# Mutating an antibody Fv against a DUF982 protein

## The starting design

The starting design was an antibody Fv set against a DUF982 domain-containing protein from Rhizobiaceae, possibly just one domain of it.

Target sequence: MRRGHWERPITYEEDNRGGYRTIWSAEEAAHALLLMWPVDDGDEYWEAQRVCLAVMEGERSAEDARIAFLKAAAEAGVFVRGQ

Starting Fv: VH: QVQLQESGPGLVKPSETLSLTCTVSGGAIILILVAWGWIRQPPGKGLEWIGSIDDRLITSYNPSLKSRVTISVDTSKNQFSLKMNSMTAADTAVYYCARVVVLYNPGKPGQSRQFLDYWGQGTLVTVSS VL: QSALTQPPSVSGAPGQRVAISCTGSSANIGGGNGVHWYQQLPRTAPKLLIYGNSRRPSGVPDRFSGSQSGTSASLVITGLQPEDEADYFCQSYDSSLKMLVFGTGTKVTVL

Predicted complex (target, then binder):
């Protein structure tokens, strides 16, 4: 089992035009934050990257990365389905 | 937990090349959002970043030092290294290896948060005849 | 030019509050690159104390706090303890020089 894998995935709207992406792990969340994230101002997307790293290293729980990603999504106005 | 340990000679003659190695334990040396850096501190003085090498083996160097610095990775030994040519007395310092967390802003590519979350204990390098 | 400016020293009595300023430019602190702080106890390696302006790594007491505004940042220590006597360095990334830049360092003395 790879570190940071979630039992309940996150499905979010990637481009604000109805394109959805599903992620299953801290590693996938880190890559999502690096790709076309609608960053403006705020701290949560920086922190989400750092938390994902800590999870991939086994220093924090997979749930911590999931929560951090959801905070970054809320900050950026990214819609998340079915939490 | 990630741990870093510097190794190499403590005494280097003027004009010779410094060669230091940092052994990384408790974590992978090739990892997204992570680079590996060298920092030095002359006795009683401040900290100076020498350079870093990232997970794609791309190096970044302090512009004032880059003509004589090379940083490399040996993945088979989980180590990264510093070579610094043409050493002088002014290069006498404690040399630290450190892990650099590199965070990105995809909307502003030149913007980055980079900080050093794990440090080695440091090794004093004296340049003297 | 390639260093962030800090006061050389600050002091306070046990239990007091001290603040350390860190001044940079639009190419580093003012460019959204964040400010990070390190504590260096005598004859030891620096240790990360604050990252991302105000975030504390696990194990760092909440009496340490950081803030950033414009091209400047501040580290505040409340409830000053004898073990806080150390050198403190700020650090950022400079987008113009493409390098990590450290502050000049501040010695905190506990009276």
């Amino acid at each position: 089992m790879r570190r940071g894998h979630w039992e309940r995935p996150i499905t979010y709207e990637e481009d604000n035009r109805g394109g959805y992406r599903t992620i299953w792990s801290a590693e996938e969340a880190a890559h999502a934050l690096l790709l076309m994230w609608p960053v403006d101002d705020g701290d949560e997307y920086w922190e989400a990257q750092r938390v994902c790293l800590a999870v991939m290293e086994g220093e924090r729980s997979a749930e911590d990365a999931r929560i951090a990603f959801l905070k970054a999504a809320a900050e950026a106005g990214v819609f998340v389905r079915g939490q | 937990q990630v741990q870093l340990q510097e190794s190499g000679p403590g005494l280097v003659k003027p004009s010779e090349t410094l060669s230091l190695t940092c052994t990384v334990s408790g974590g992978a040396i090739i990892l997204i959002l992570v680079a590996w850096g060298w920092i030095r501190q002359p006795p009683g003085k401040g900290l100076e970043w020498i350079g870093s090498i990232d997970d794609r083996l791309i190096t970044s160097y302090n512009p004032s030092l880059k003509s004589r610095v090379t940083i490399s990775v040996d993945t088979s030994k989980n180590q990264f290294s510093l070579k610094m040519n043409s050493m002088t007395a002014a290069d006498t310092a404690v040399y630290y290896c450190a892990r650099v967390v590199v965070l990105y802003n995809p909307g502003k590519p030149g913007q980055s948060r980079q900080f050093l979350d794990y440090w080695g204990q440091g090794t004093l390098v004296t340049v003297s005849s | 030019q390639s260093a962030l400016t800090q006061p050389p020293s600050v002091s306070g009595a046990p239990g007091q509050r001290v603040a350390i300023s860190c001044t940079g430019s639009s190419a580093n602190i003012g460019g959204g690159n964040g400010v990070h702080w390190y504590q260096q106890l005598p004859r030891t390696a620096p240790k990360l104390l604050i990252y991302g302006n105000s975030r504390r790594p696990s194990g760092v007491p909440d009496r340490f706090s950081g803030s950033q505004s414009g091209t400047s940042a501040s580290l505040v220590i409340t409830g000053l303890q004898p073990e806080d006597e150390a050198d403190y360095f700020c650090q950022s990334y400079d987008s113009s020089l493409k390098m990590l830049v450290f502050g000049t360092g501040t010695k905190v003395t506990v009276l």

Numbering runs sequentially along each chain, not by an antibody scheme. Binder residues carry VH or VL, and all others are the target's. Every structure and binding outcome here was computed, and nothing was measured.

In CDR-H1, VH Leu31 through VH Val34 covered a largely nonpolar helical patch including Leu34, Leu53 and Met56. CDR-H3 lay across Trp46, Gln49 and Arg50 and reached the loop at Val39. VL Tyr51 met Glu47 and Arg50, while VL Arg55 paired with Asp43, Glu44 and Glu47. This design was the first baseline, against which a mutant had to improve to replace it.

## VL P57D

VL Pro57, in CDR-L2, had no stable target contact. With aspartate there, the mutant was predicted to bind more tightly and became the baseline. VL Asp57 made no stable contact either, but Arg50 gained a salt bridge to VH Asp117 and came near the like-charged VH Arg99. Any benefit was probably indirect.

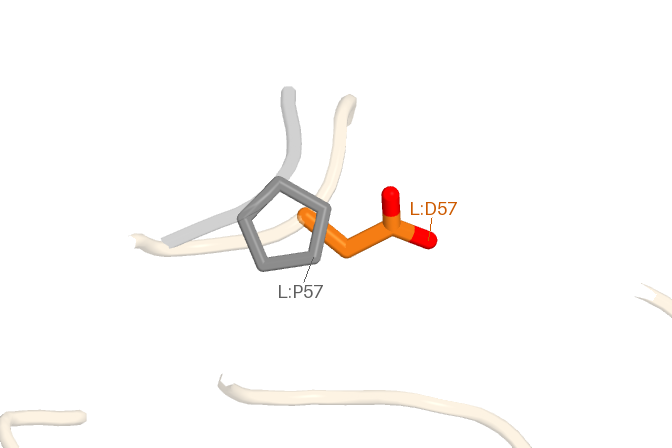
VL P57D, with the old side chain gray, the new one orange, and no target residue (blue in these close-ups) near enough to draw. Dashes in these pictures mark polar contacts in a single prediction; a bond that most other predictions lack is treated as absent in the text.

## VH P106L and VL G31K

VH Pro106, in CDR-H3, rested against Leu34 and Tyr45, while VL Gly31, in CDR-L1, had no lasting contact. The double mutant was inferior by the score and was dropped. VH Leu106 touched Leu34 and Leu35, and VL Lys31 found no partner. These contacts did not explain the decline or single out either mutation.

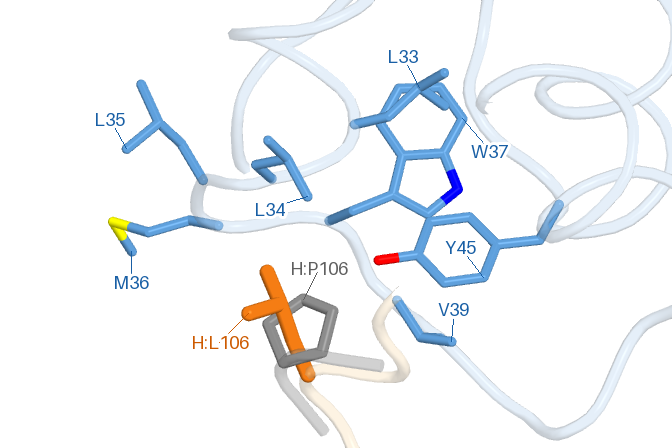
VH P106L beside Leu34, Leu35 and Tyr45.

## VH V34Y, F115W and Y118A

VH Val34 lay against Leu53, VH Phe115 lay against Arg50, and VH Tyr118 hydrogen-bonded to Glu59. Weaker binding was predicted, so the baseline stayed. VH Tyr34 took over the Glu59 bond, VH Trp115 stayed on Arg50, and VH Ala118 lost contact. The Fv shifted, pulling VH Ile32 off His31 and Leu34, perhaps because tyrosine was too bulky for valine's place.

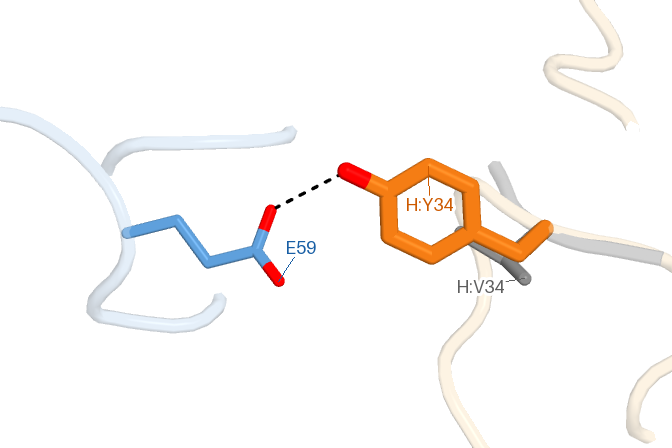
VH V34Y near Glu59, with the old binder superposed on the new pose.

## VH Y104Q, P106L and Q111N

In CDR-H3, VH Tyr104 touched Leu34 and hydrogen-bonded through its backbone to Tyr45 and Gln49. VH Pro106 touched Leu34 and Tyr45, and VH Gln111 touched Trp46. This mutant was superior by the score, and all three mutations were carried forward.

VH Gln104 kept the backbone bonds, and VH Asn111 stayed on Trp46. VH Leu106 nestled against Leu34 and Leu35 and formed a backbone-to-backbone hydrogen bond with Leu34, plausibly using the amide hydrogen that proline lacks. VH Asn105 gained bonds to the Trp37 and Val39 backbone. Since P106L had also appeared in an inferior mutant, the combination may have been what seated the loop better.

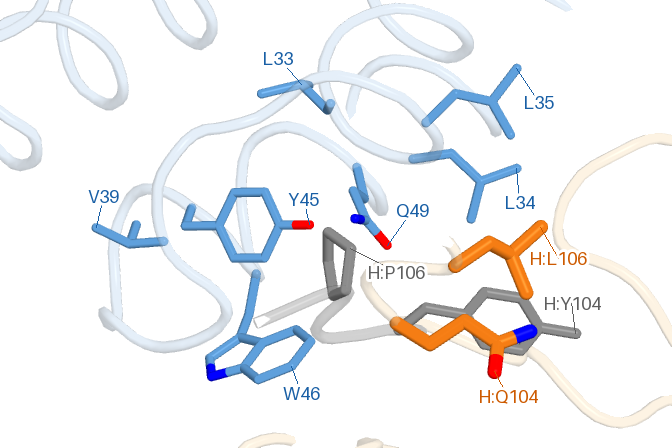
VH Y104Q and P106L among Leu34, Leu35, Tyr45 and Gln49.

## VH V101H and P109V

VH Val101 sat against Leu53, and VH Pro109 had no consistent contact. The pair was predicted to bind much more weakly and was discarded. VH His101 touched Arg50 and Leu53, while VH Val109 grazed Asp40. VH Leu33 left Leu53 and VH Leu103 left Arg50, suggesting that histidine crowded its neighbors, although losing proline could also have loosened the loop.

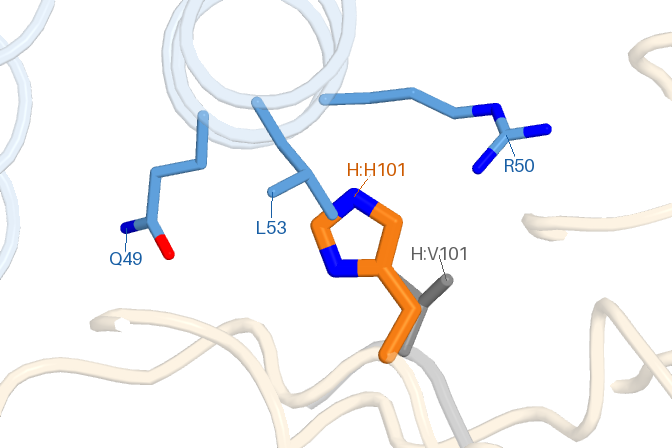
VH V101H beside Gln49, Arg50 and Leu53.

## VL Y51T

The framework residue VL Tyr51 hydrogen-bonded to Glu47 and leaned on Arg50. Threonine made the design far inferior by the score, so tyrosine stayed. VL Thr51 only brushed Arg50, and VH Asn105 lost its bonds to Trp37 and Val39. Threonine also has a hydroxyl, but apparently lacked the reach and broad surface that the ring supplied.

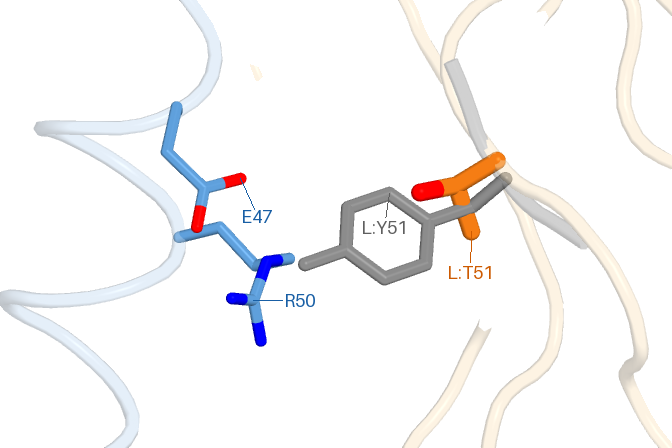
VL Y51T opposite Glu47 and Arg50.

## VH L33G and L106P

VH Leu33 touched Gln49 and Leu53, while VH Leu106 held Leu34 and Leu35. Much weaker binding was predicted for this mutant, which was rejected. VH Gly33 scarcely reached Leu53, and the restored VH Pro106 touched Leu34 without the backbone bond. The pose moved and other CDR-H1 contacts fell away, probably because two hydrophobic supports were reduced at once.

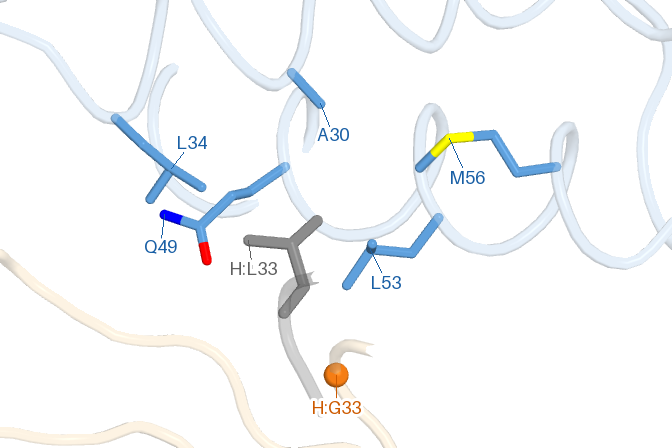
VH L33G near Leu34, Gln49 and Leu53.

## VH D117Y

VH Asp117, in CDR-H3, formed a salt bridge with Arg50. The tyrosine mutant was about level with the baseline by the score and was not kept. VH Tyr117 made only glancing contact with Arg50, but VH Arg99 was no longer close to that positive charge. Lost attraction and relieved repulsion may have canceled.

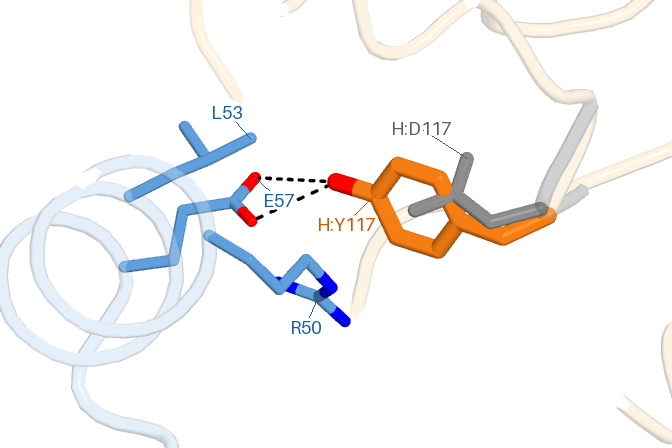
VH D117Y with Arg50, Leu53 and Glu57.

## VH L103D, Q104N and G110I

VH Leu103 lay across Trp46, Gln49 and Arg50, the VH Gln104 backbone bonded to Tyr45 and Gln49, and VH Gly110 had no regular contact. By the score, the mutant was far inferior, and it was set aside. In a shifted pose, VH Asp103 bonded to Tyr45, VH Asn104 just skimmed Leu34, and VH Ile110 found no partner. Putting a charge in leucine's packed position was a plausible cause, though not an isolated one.

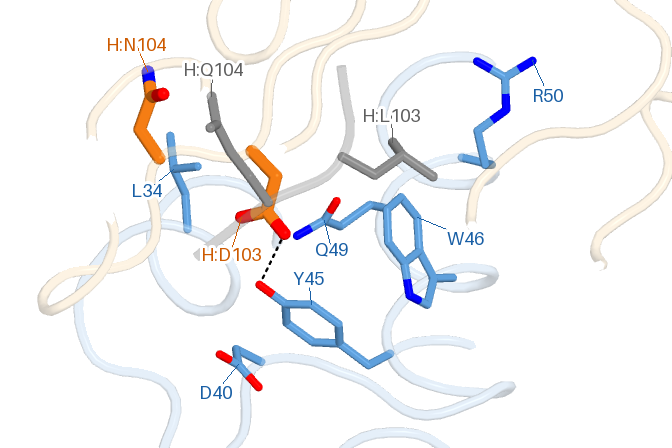
VH L103D and Q104N among Leu34, Tyr45, Trp46, Gln49 and Arg50.

## VL G32S and S54K

VL Gly32, in CDR-L1, lightly touched Trp46, and VL Ser54, in CDR-L2, had no stable contact. Tighter binding was predicted, and this mutant became the baseline. VL Ser32 hydrogen-bonded to Asp41, VL Lys54 formed a salt bridge with Asp43, and VH Asn111 gained bonds to Asp40. A hydroxyl and a positive charge both suit this acidic stretch, so either or both could have helped.

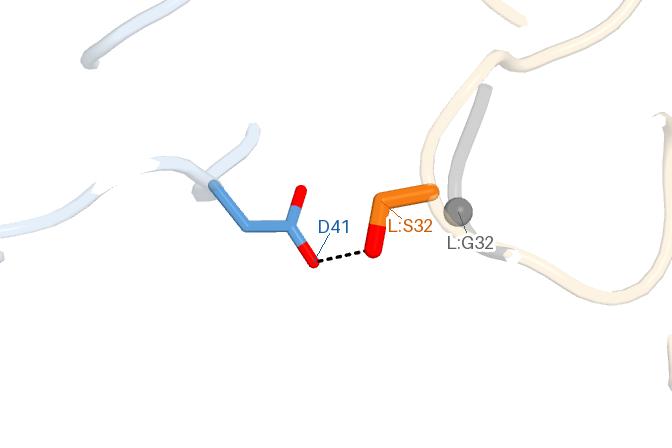
VL G32S next to Asp41.

## VH L106G and VL R55K

VH Leu106 engaged Leu34 and Leu35, while VL Arg55 formed salt bridges with Glu44 and Glu47. The mutant was predicted to bind far more weakly and went no further. VH Gly106 made only a backbone bond to Tyr45, and VH Asn105 let go of Trp37 and Val39. VL Lys55 hardly touched Glu47 despite keeping the charge. Glycine may have unseated the loop, but the two mutations were not separated.

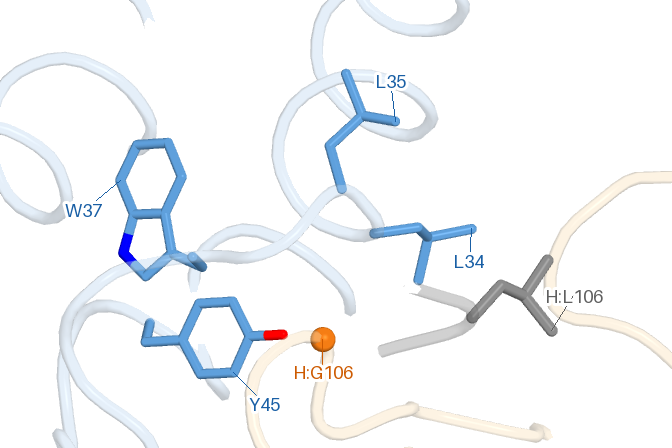
VH L106G near Leu34, Leu35 and Tyr45, with the old binder superposed on the new pose.

## VH V102Y

VH Val102, in CDR-H3, only grazed Gln49. With tyrosine, predicted binding was essentially unchanged, and valine was retained. VH Tyr102 made no persistent contact, suggesting that the ring pointed away from the target.

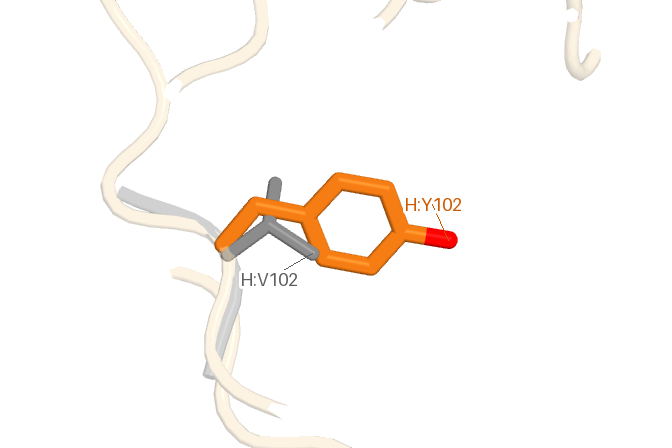
VH V102Y, with no target residue near enough to draw.

## VL R55Y

VL Arg55 paired with Glu44 and Glu47. Tyrosine was comparable by the score, leaving the baseline in place. VL Tyr55 merely brushed Asp43 and Glu47, so those salt bridges seemed dispensable, perhaps because water competes well for exposed charges. This pointed toward L106G as the larger problem in the earlier pair, without proving it.

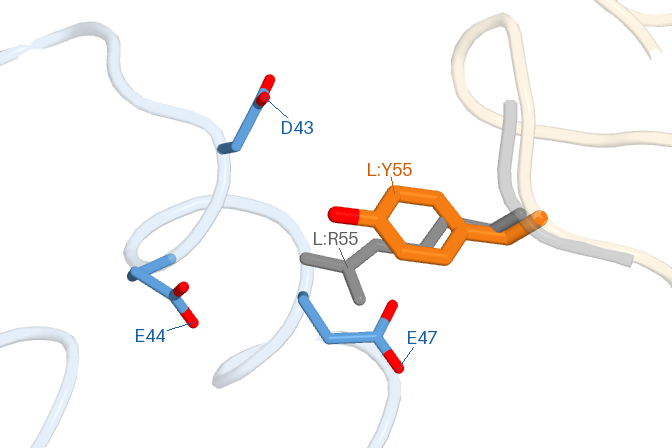
VL R55Y facing Asp43, Glu44 and Glu47.

## VH I32F

VH Ile32 fitted against His31, Leu34 and Met56. The phenylalanine mutant was predicted to bind more weakly and was dropped. VH Phe32 reached Ala30 but left Met56, and VH Leu33 lost Gln49. Both side chains are hydrophobic, so shape was the likely difference.

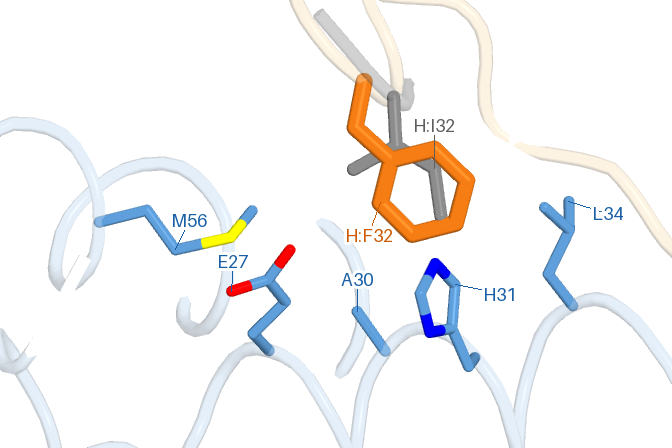
VH I32F among Ala30, His31, Leu34 and Met56.

## VH N105G, R113D and Y118I

VH Asn105 bonded to the Trp37 and Val39 backbone, VH Arg113 lay on Trp46, and VH Tyr118 bonded to Glu59. The triple mutant was far inferior by the score and was rejected. No reliable pose emerged, so its contacts could not be read. Removing hydrogen-bonding groups while adding a negative charge near an acidic surface might have been responsible.

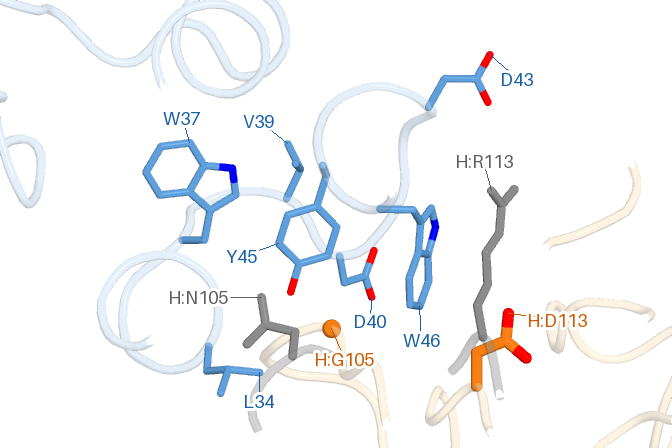
VH N105G and R113D near Trp37, Val39, Asp43 and Trp46.

## VH L103S

VH Leu103 spanned Trp46, Gln49 and Arg50. With serine, predicted binding was weaker, so leucine stayed. VH Ser103 still touched Trp46 and Gln49 but fell short of Arg50. Together with the aspartate mutant, this suggested a need for nonpolar bulk here.

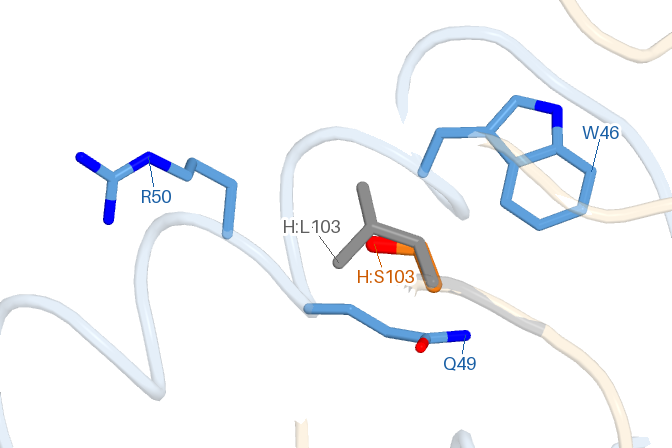
VH L103S beside Trp46, Gln49 and Arg50.

## VH N105R and F115I

VH Asn105 held the Trp37 and Val39 backbone and touched Asp40, while VH Phe115 rested on Arg50. This mutant proved inferior by the score and was not adopted. VH Arg105 bonded to the Leu35 and Trp37 backbone and spread over Met36 and Asp40, but VH Lys108 lost Pro38 and Asp40. VH Ile115 only skimmed Arg50. Arginine's broader contact may not have repaid a disturbed loop or the missing aromatic ring.

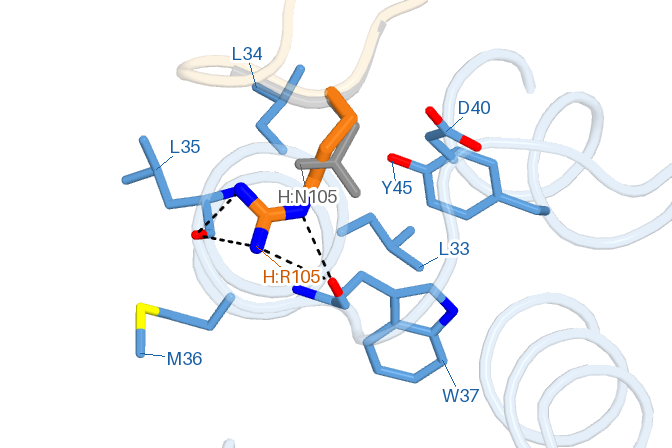
VH N105R alongside Leu35, Met36, Trp37 and Asp40.

## VH Q104R and VL S32G

VH Gln104 made backbone bonds to Tyr45 and Gln49, and VL Ser32 bonded to Asp41. Predicted binding was much weaker, and the baseline stood. VH Arg104 kept its backbone bonds and touched Leu34, but VH Asn105 and VH Leu106 lost their bonds to the target backbone. The restored VL Gly32 gave up Asp41. A displaced loop and the missing hydroxyl could each have contributed.

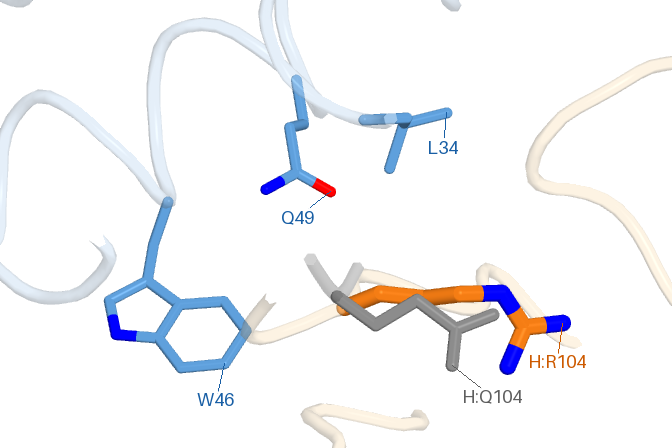
VH Q104R near Leu34, Trp46 and Gln49.

## The final design

The best design carried VH Y104Q, P106L and Q111N with VL G32S, S54K and P57D. It was predicted to bind far more tightly than the start, with a confidently modeled interface.

Final Fv: VH: QVQLQESGPGLVKPSETLSLTCTVSGGAIILILVAWGWIRQPPGKGLEWIGSIDDRLITSYNPSLKSRVTISVDTSKNQFSLKMNSMTAADTAVYYCARVVVLQNLGKPGNSRQFLDYWGQGTLVTVSS VL: QSALTQPPSVSGAPGQRVAISCTGSSANIGGSNGVHWYQQLPRTAPKLLIYGNKRRDSGVPDRFSGSQSGTSASLVITGLQPEDEADYFCQSYDSSLKMLVFGTGTKVTVL

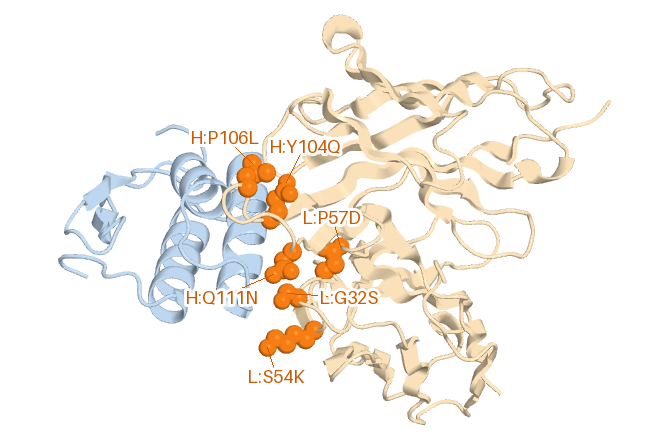
The final complex, with the target pale blue, the binder pale orange, and side chains that differ from the start as orange spheres.

## What this target wants from a binder

The predictions favored well-fitting aliphatic side chains on the helices: VH Ile32 against His31, Leu34 and Met56, and VH Leu103 across Trp46, Gln49 and Arg50. They also favored VL Tyr51, whose long aromatic side chain reached both Glu47 and Arg50. Single mutations supported these three choices. Combined mutants suggested keeping VH Leu33, VH Val34 and VH Val101 on Leu53, and VH Phe115 on Arg50.

In CDR-H3, the favored arrangement had VH Gln104, VH Asn105 and VH Leu106 hydrogen-bonding along the target, with the leucine covering Leu34 and Leu35. The acidic stretch of Asp40, Asp41 and Asp43 was best met by hydrogen-bond donors and a positive charge, supplied by VH Asn111, VL Ser32 and VL Lys54. VL Asp57 was favored without a direct contact.

VH Val102, VH Asp117 and VL Arg55 each tolerated tyrosine, so a visible salt bridge was not necessarily an important one. The predictions argued against small or polar replacements for the packed leucines, larger rings in CDR-H1, shortening VL Tyr51, and changes that pulled CDR-H3 off the target backbone.